The target, a DUF86 domain-containing protein from Pseudomonadota: MKEDRCNDYLGHIREAASDSCDFIRGMSQEEFLADKRTQKAVIMNLVIIGEAATKIMDQYPDFPAQHPQIPWRNMRGMRNRIAHGYFDVDLNVVWETVQTALPDLLDKLNAIA

The starting binder, a nanobody: QWQLVESGGGLVQAGGSLRLSCTASGFTISNYRMGWYRQTAGNEREWVAFIYLSGNTEYADSVEGRFTISRDNAKNTVYLQMNSLKPEDTAVYYCAALDWLGTPSDDADYWGQGTPVTVSS

Modelled complex:
């Protein structure tokens, strides 16, 4: 009777990661550091990624166990850091995360599908 | 079981070199920002060297030019090459892993047990 929401949460992760990459496409790091609207949009997407990953970990724990190559705890840790830091995150590491970690995450998620 | 295990510490004379190793089990270091920290008795733990997801590195002023952080993703291991050691470098050295938003000044998600380094004059 319960719906399989795991695919919905995975979809949320994919969309938020893809949108973050799209939002900064064609920007330099200097331009990103000066663009508060884009910064906030990206940070919100990082929260979405972490929340969706947390939901999967809590509600479908067999799925992370079957896919240990996906950095589940890293995504949750990221969400927790944003929440505890009063959104006072280092924008340089946000930039690096979107440039390196999110494309890699997308590749890993696509390999599942 | 997620673990970081440091090795390579010991006693060395001033001017000497040591190479510390930190091997992770239970998780993949390439997903984390990795760092080395050190602590002397009665003081707070201080960051020493940091390697970002991109491979870019950052060093505390007190060790820049003398220490080098590197990683070997195939061995799931991060290294700290310590050259031109001084008595002031005497400390317990800790390996740490930080999530995608972690910086050198932040609390780490995972800590090793530490490896003591003593530099004699």
């Amino acid at each position: 009777m319960k719906e399989d929401r795991c695919n919905d949460y995975l979809g949320h992760i994919r969309e938020a990661a893809s949108d973050s990459c799209d939002f900064i496409r064609g920007m330099s790091q200097e331009e990103f550091l000066a663009d508060k609207r884009t910064q906030k949009a990206v940070i919100m997407n990082l929260v979405i990624i972490g929340e969706a990953a947390t939901k999967i970990m809590d509600q479908y724990p067999d799925f992370p166990a079957q896919h240990p190559q996906i950095p589940w705890r890293n995504m949750r840790g990221m969400r927790n850091r944003i929440a505890h830091g009063y959104f006072d995150v280092d924008l340089n590491v946000v930039w690096e995360t979107v440039q390196t970690a999110l494309p890699d995450l997308l590749d890993k998620l696509n390999a599942i599908a | 079981q997620w673990q970081l295990v440091e090795s390579g510490g010991g006693l060395v004379q001033a001017g000497g070199s040591l190479r510390l190793s930190c091997t992770a089990s239970g998780f993949t270091i390439s997903n984390y920002r990795m760092g080395w920290y050190r602590q002397t008795a009665g003081n707070e733990r201080e960051w020493v060297a940091f390697i970002y997801l991109s491979g870019n590195t950052e060093y505390a002023d007190s060790v820049e030019g003398r220490f080098t952080i590197s990683r070997d993703n195939a061995k799931n291991t991060v290294y700290l090459q310590m050259n031109s050691l001084k008595p002031e470098d005497t400390a317990v050295y800790y390996c740490a892993a930080l999530d995608w938003l972690g910086t050198p000044s932040d609390d780490a998600d995972y800590w090793g047990q530490g490896t003591p380094v003593t530099v004699s004059s």

The site was largely helical. Binder W100 and L101, in CDR3, sat around target M78, while nearby binder aspartates faced target R81. CDR1 reached target N74 and, with CDR2, target E96. Numbering is sequential along each chain, not by an antibody scheme, and residues are the binder's unless marked as the target's.

All structures and outcomes here are computed predictions, and real binding may differ. Each variant was made from and compared with the template, the best design so far.

## Variant 1: D106S

D106, in CDR3, lay against target R81 in a salt bridge. Checked in silico, D106S looked like an upgrade and entered the template. Serine hydrogen-bonded to the same arginine, an exchange that did not readily explain the gain.

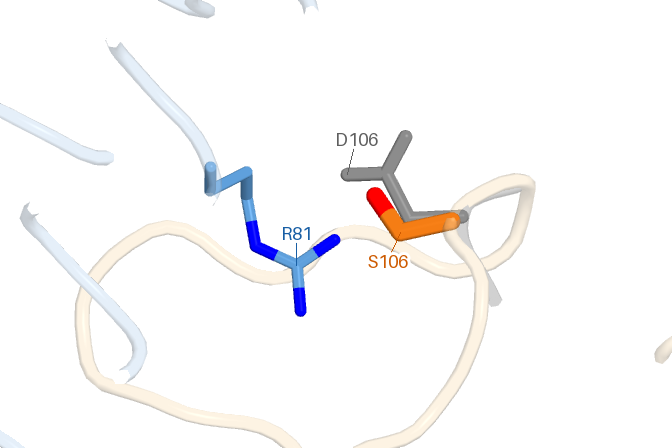
D106S beside target R81, with the old side chain gray, the new one orange and target residues blue. Here and below, any dashes link polar atoms that lie close in one sampled model; the text goes by what most predictions agree on, which may be fewer bonds.

## Variant 2: L101F

L101 nestled against target M78, I82 and V94. L101F was predicted to compromise affinity severely and was dropped. Phenylalanine also reached target L46, R81, V89 and V93, but W100 lost target L105 and S106 lost its hydrogen bond. The larger ring may have displaced its neighbors.

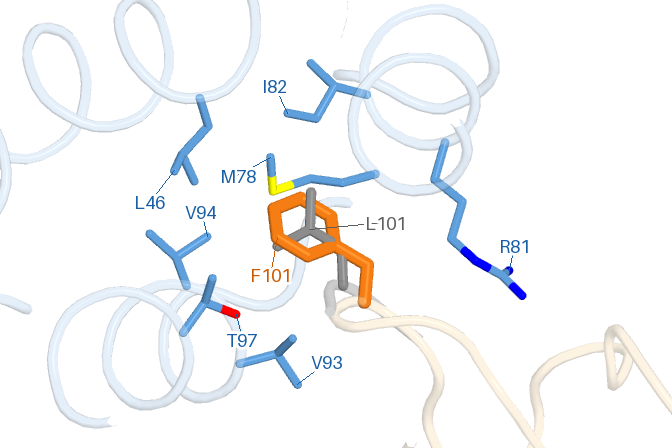
L101F among target L46, M78, I82 and V94.

## Variant 3: L53N, D99S, D107S, Y110W

In CDR2, L53 touched target E96. In CDR3, D99 salt-bridged target R81, the D107 backbone bonded to that arginine, and Y110 hydrogen-bonded to target R73. With these substitutions, the modelled complex seemed far more loosely bound, and the template stood. The binder could not be placed reliably, and no single change could be blamed.

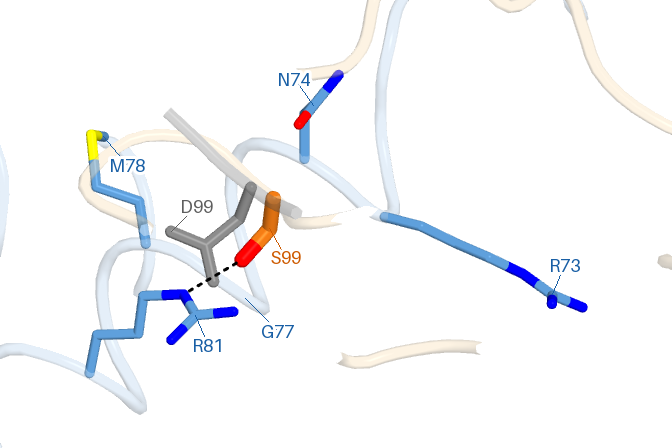
D99S near target N74, G77, M78 and R81.

## Variant 4: Y32N, Y110V

Y32, in CDR1, rested on target N74, and Y110 bonded to target R73. Per the computation, Y32N with Y110V appeared to boost binding, and both were kept. N32 hydrogen-bonded to target N74, while V110 made no lasting contact and D109 lost its salt bridge to target R81. Pairing two amides may have helped, though neither substitution was tested alone.

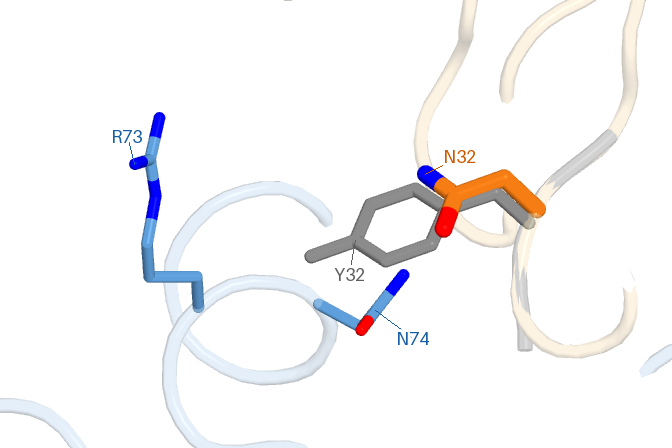
Y32N beside target R73 and N74.

## Variant 5: N32L, R33V

N32 bonded to target N74, while R33 salt-bridged target E96 and hydrogen-bonded to target T97 and the backbone of target V93. In silico, the pair looked like a major downgrade and was discarded. No dependable binding arrangement emerged, plausibly because aliphatic side chains cannot supply those polar bonds.

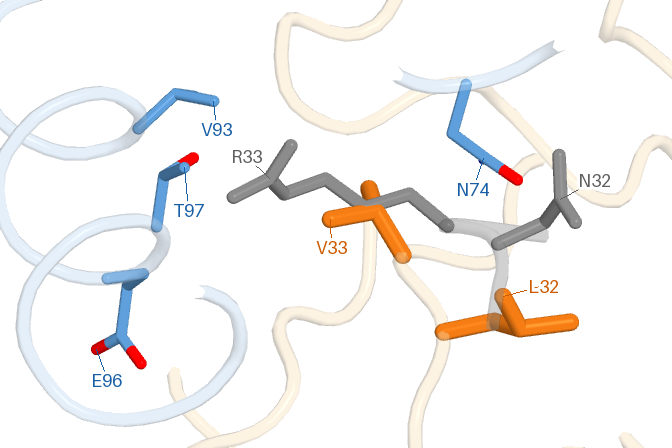
N32L and R33V near target N74, V93, E96 and T97.

## Variant 6: G102K

G102, in CDR3, only grazed target R81 and V93. G102K was predicted to weaken affinity sharply, so glycine stayed. Lysine merely brushed target V93, while D99 lost its salt bridge to target R81 and bonded to target N74. The added charge or bulk may have unsettled this version of the loop.

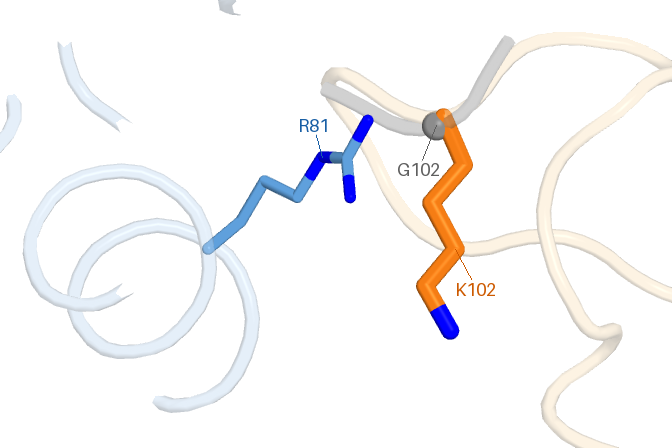
G102K beside target R81.

## Variant 7: R33Y

R33 linked target V93, E96 and T97. With R33Y, the modelled complex seemed looser, and arginine was retained. Tyrosine bonded only to target T97, and the L53 and S54 backbones lost their bonds to target E96, although N56 gained one. Removing the positive partner of that glutamate probably contributed.

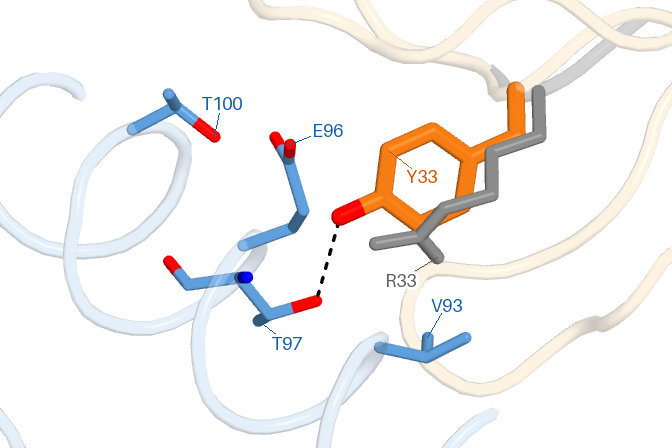
R33Y among target V93, E96, T97 and T100.

## Variant 8: S106D, A108P

S106 hydrogen-bonded to target R81, while A108, also in CDR3, had no stable partner. Per the prediction, the pair appeared neutral, leaving the template unchanged. Aspartate restored the salt bridge, and proline made no steady contact. Since serine had been favored earlier, the value of that bridge may depend on the surrounding loop.

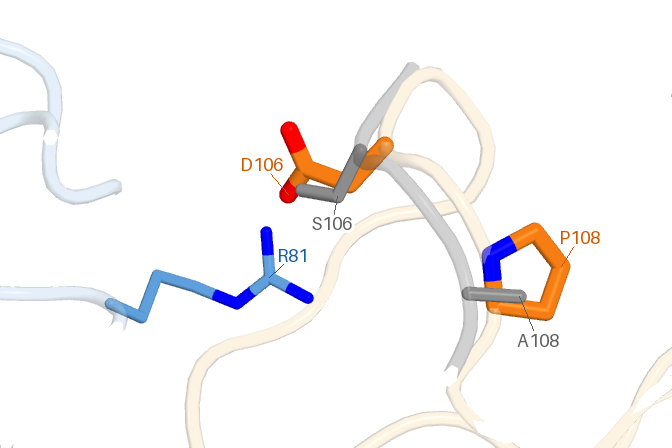
S106D and A108P with target R81.

## Variant 9: L98Y, D99E, G102K, S106D

Within CDR3, L98 had no steady contact, D99 met target G77 and R81, G102 skimmed target R81 and V93, and S106 bonded to target R81. Checked computationally, the set looked like an upgrade and became the template.

E99 now salt-bridged target R73, K102 lay along target R81, and D106 salt-bridged the latter. Y98 only grazed target N74. Lysine had been harmful alone, so context evidently mattered: perhaps giving each target arginine its own acidic partner let the loop accommodate it.

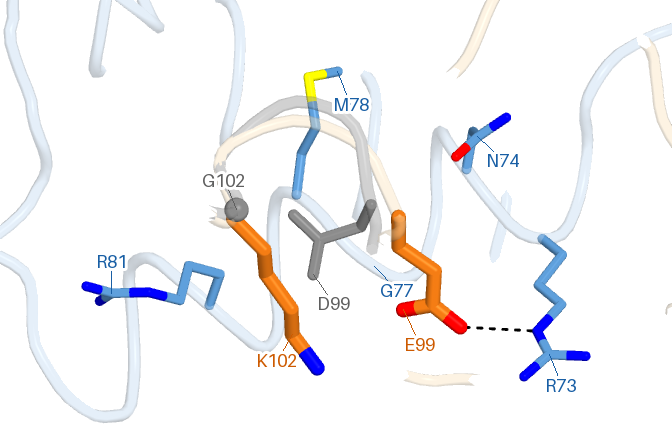
D99E and G102K near target R73, N74, G77 and R81.

## Variant 10: L53F, D109A

L53 touched target E96 and T100, and D109, in CDR3, bonded through its backbone to target R73. The substitutions were predicted to cut affinity heavily and were rejected. Those contacts survived and F53 added target A101, but E99 no longer packed against target R73, nor W100 against target T97. The ring may have shifted the fit, though the lost charge could also have mattered.

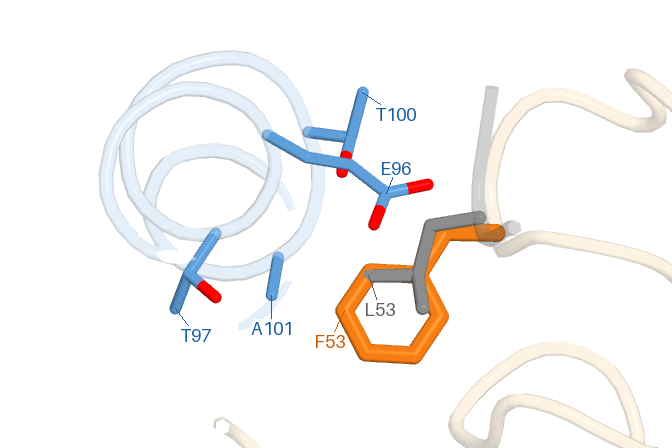
L53F near target E96, T97, T100 and A101.

## Variant 11: N32Y, K102G

N32 bonded to target N74, and K102 leaned on target R81. With both reverted, the predicted complex seemed much looser, and the template was kept. Tyrosine still bonded to target N74, but glycine left target R81, and D106 lost its packing there. Weaker support around that arginine was a possible cause, inseparable here from the change at 32.

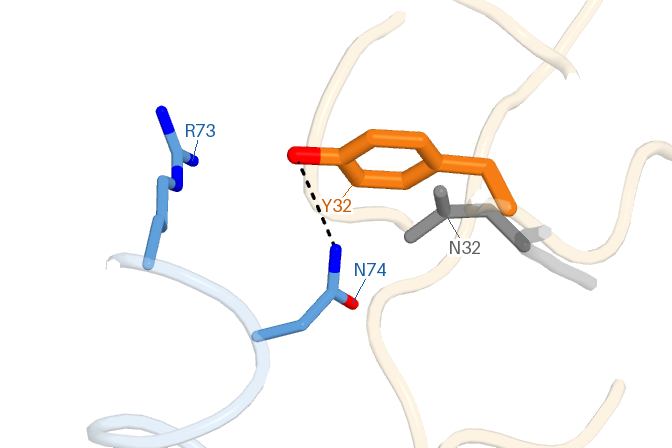
N32Y beside target R73 and N74.

## Variant 12: S54K, E99Y, W100N, L101I

S54, in CDR2, bonded to target E96, E99 paired with target R73, and W100 and L101 covered the patch around target M78. Per the model, these substitutions appeared to compromise binding badly, and none was kept. The binder's placement became uncertain. Losing the broad tryptophan ring was one plausible cause among several.

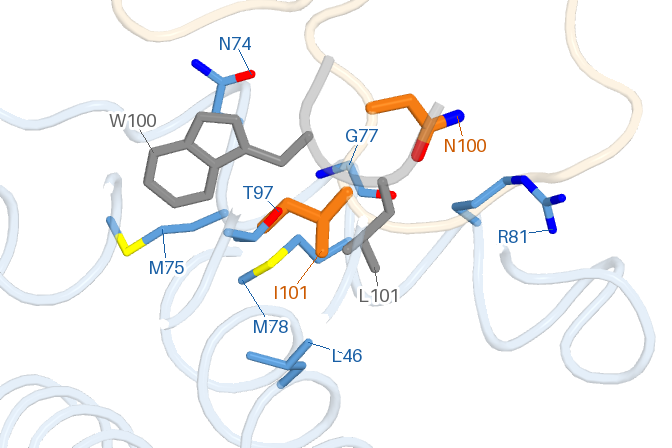
W100N and L101I laid onto the template's pose, near target L46, N74, M78 and T97.

## Variant 13: E99D

E99 lay against target R73 in a salt bridge. Tested in silico, E99D looked like a downgrade, so glutamate stayed. Aspartate bonded to target N74 instead, and D109 lost its backbone bond to target R73. With the same charge but one less methylene, aspartate was probably too short to reach that arginine.

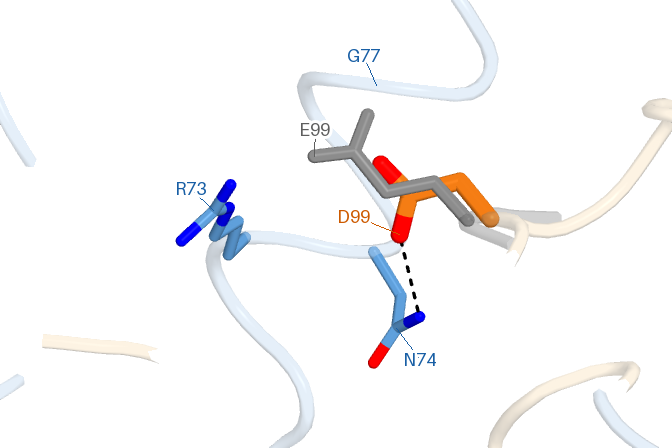
E99D near target R73, N74 and G77.

## Variant 14: L53F, K102V

L53 contacted target E96 and T100, and K102 contacted target R81. The pair was predicted to reduce affinity greatly and was set aside. Both positions kept those partners and F53 added target A101, but R33 lost its hold on target V93 and T97. The damage may therefore have been indirect, from either substitution.

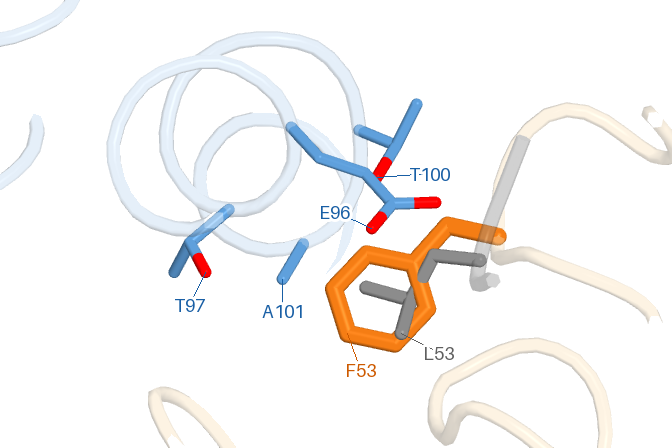
L53F with target E96, T97, T100 and A101.

## Variant 15: N31T, W100M, K102R, T103N

W100 spanned target P71, N74, M78, T97 and A101, and K102 touched target R81. N31 in CDR1 and T103 in CDR3 made only glancing contacts. With these substitutions, the computed complex seemed far less tightly bound, and the template remained.

T31 settled against target A101 and D104, and N103 bonded to the backbone of target D88 and D90. However, methionine covered less than tryptophan, R102 brought positive charge close to target R81, and R33 lost its salt bridge. Any of these could have outweighed the additions.

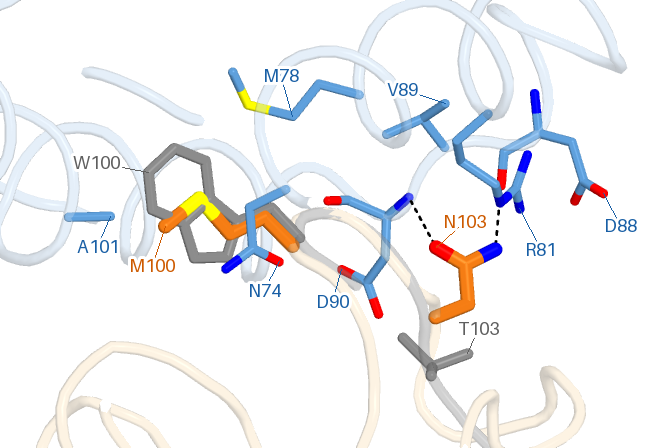
W100M and T103N near target N74, M78, D88, D90 and A101.

## Variant 16: R33Y, Y52F, L53F, L101V

R33 and the CDR2 residues Y52 and L53 met target E96, while L101 touched target L46, M78, R81, I82, V94 and T97. Per the calculation, the set appeared to weaken binding and was not adopted. Both phenylalanines preserved their predecessors' contacts, but Y33 touched only target V93, and V101 only target M78 and R81. The missing salt bridge and thinner packing likely contributed.

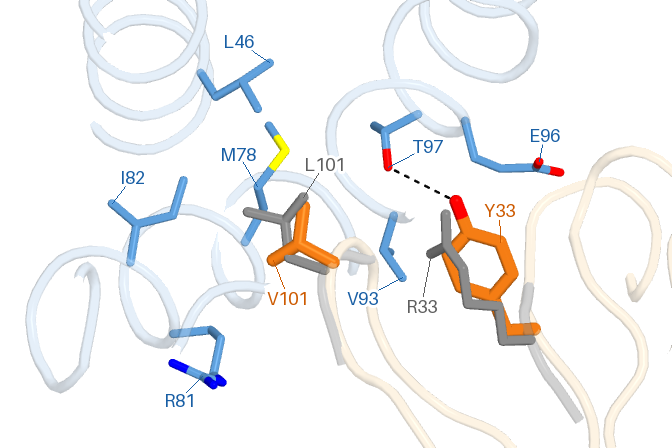
L101V and R33Y among target M78, I82, V93 and E96.

## Variant 17: Y52N

Y52 rested against target E96. Checked in silico, Y52N looked like a wash, and tyrosine stayed. Asparagine kept that contact, although R33 lost hydrogen bonds to target V93 and T97, and W100 lost its packing on the latter. An aromatic ring at 52 seemed dispensable.

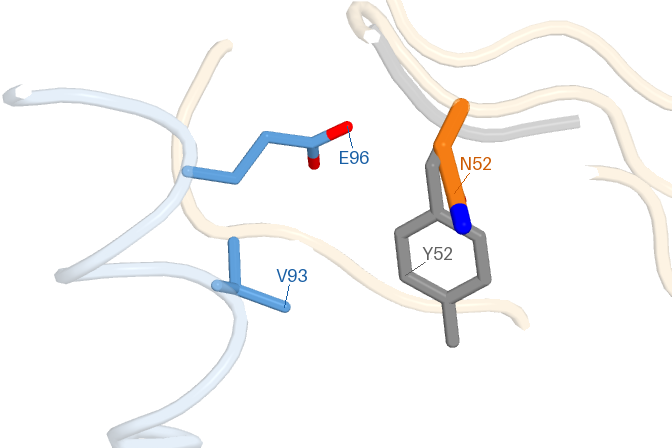
Y52N beside target V93 and E96.

## What the predictions favored

The best design was variant 9: QWQLVESGGGLVQAGGSLRLSCTASGFTISNNRMGWYRQTAGNEREWVAFIYLSGNTEYADSVEGRFTISRDNAKNTVYLQMNSLKPEDTAVYYCAAYEWLKTPSDDADVWGQGTPVTVSS

It carried Y32N, L98Y, D99E, G102K and Y110V, with position 106 back at aspartate. Its interface was modelled confidently, and it was predicted to bind far better than the start.

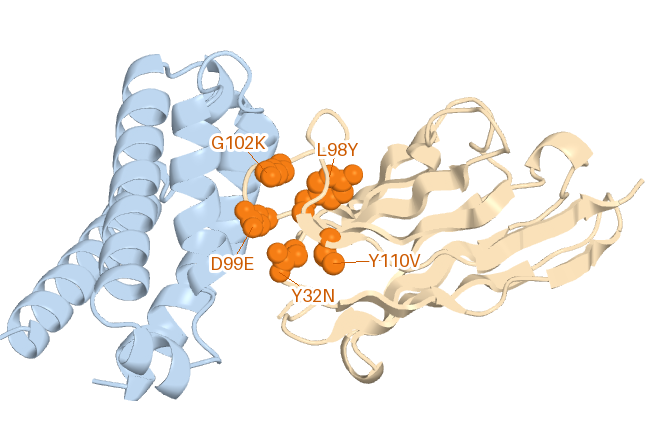
The final complex, with the target pale blue, the binder pale orange and side chains differing from the start as orange spheres.

The predictions favored a hydrophobic center of tryptophan at 100 and leucine at 101 over target M78. Phenylalanine at 101 fared much worse despite touching more, and every combination replacing either residue lost ground.

Around that center, they favored complementary charges: arginine at 33 for target E96, which the CDR2 backbone and S54 also held, and glutamate at 99, long enough to reach target R73. At target R81, position 106 accepted aspartate or serine depending on context, while lysine at 102 was favored only alongside other CDR3 changes. Asparagine at 32 appeared to suit target N74, though it was never isolated, and position 52 tolerated a smaller polar residue.

The predictions argued against stripping polar side chains from 32 and 33, shortening E99 or resizing the central pair. They also cast doubt on phenylalanine at 53, which was tried only in combinations, all of them unfavorable.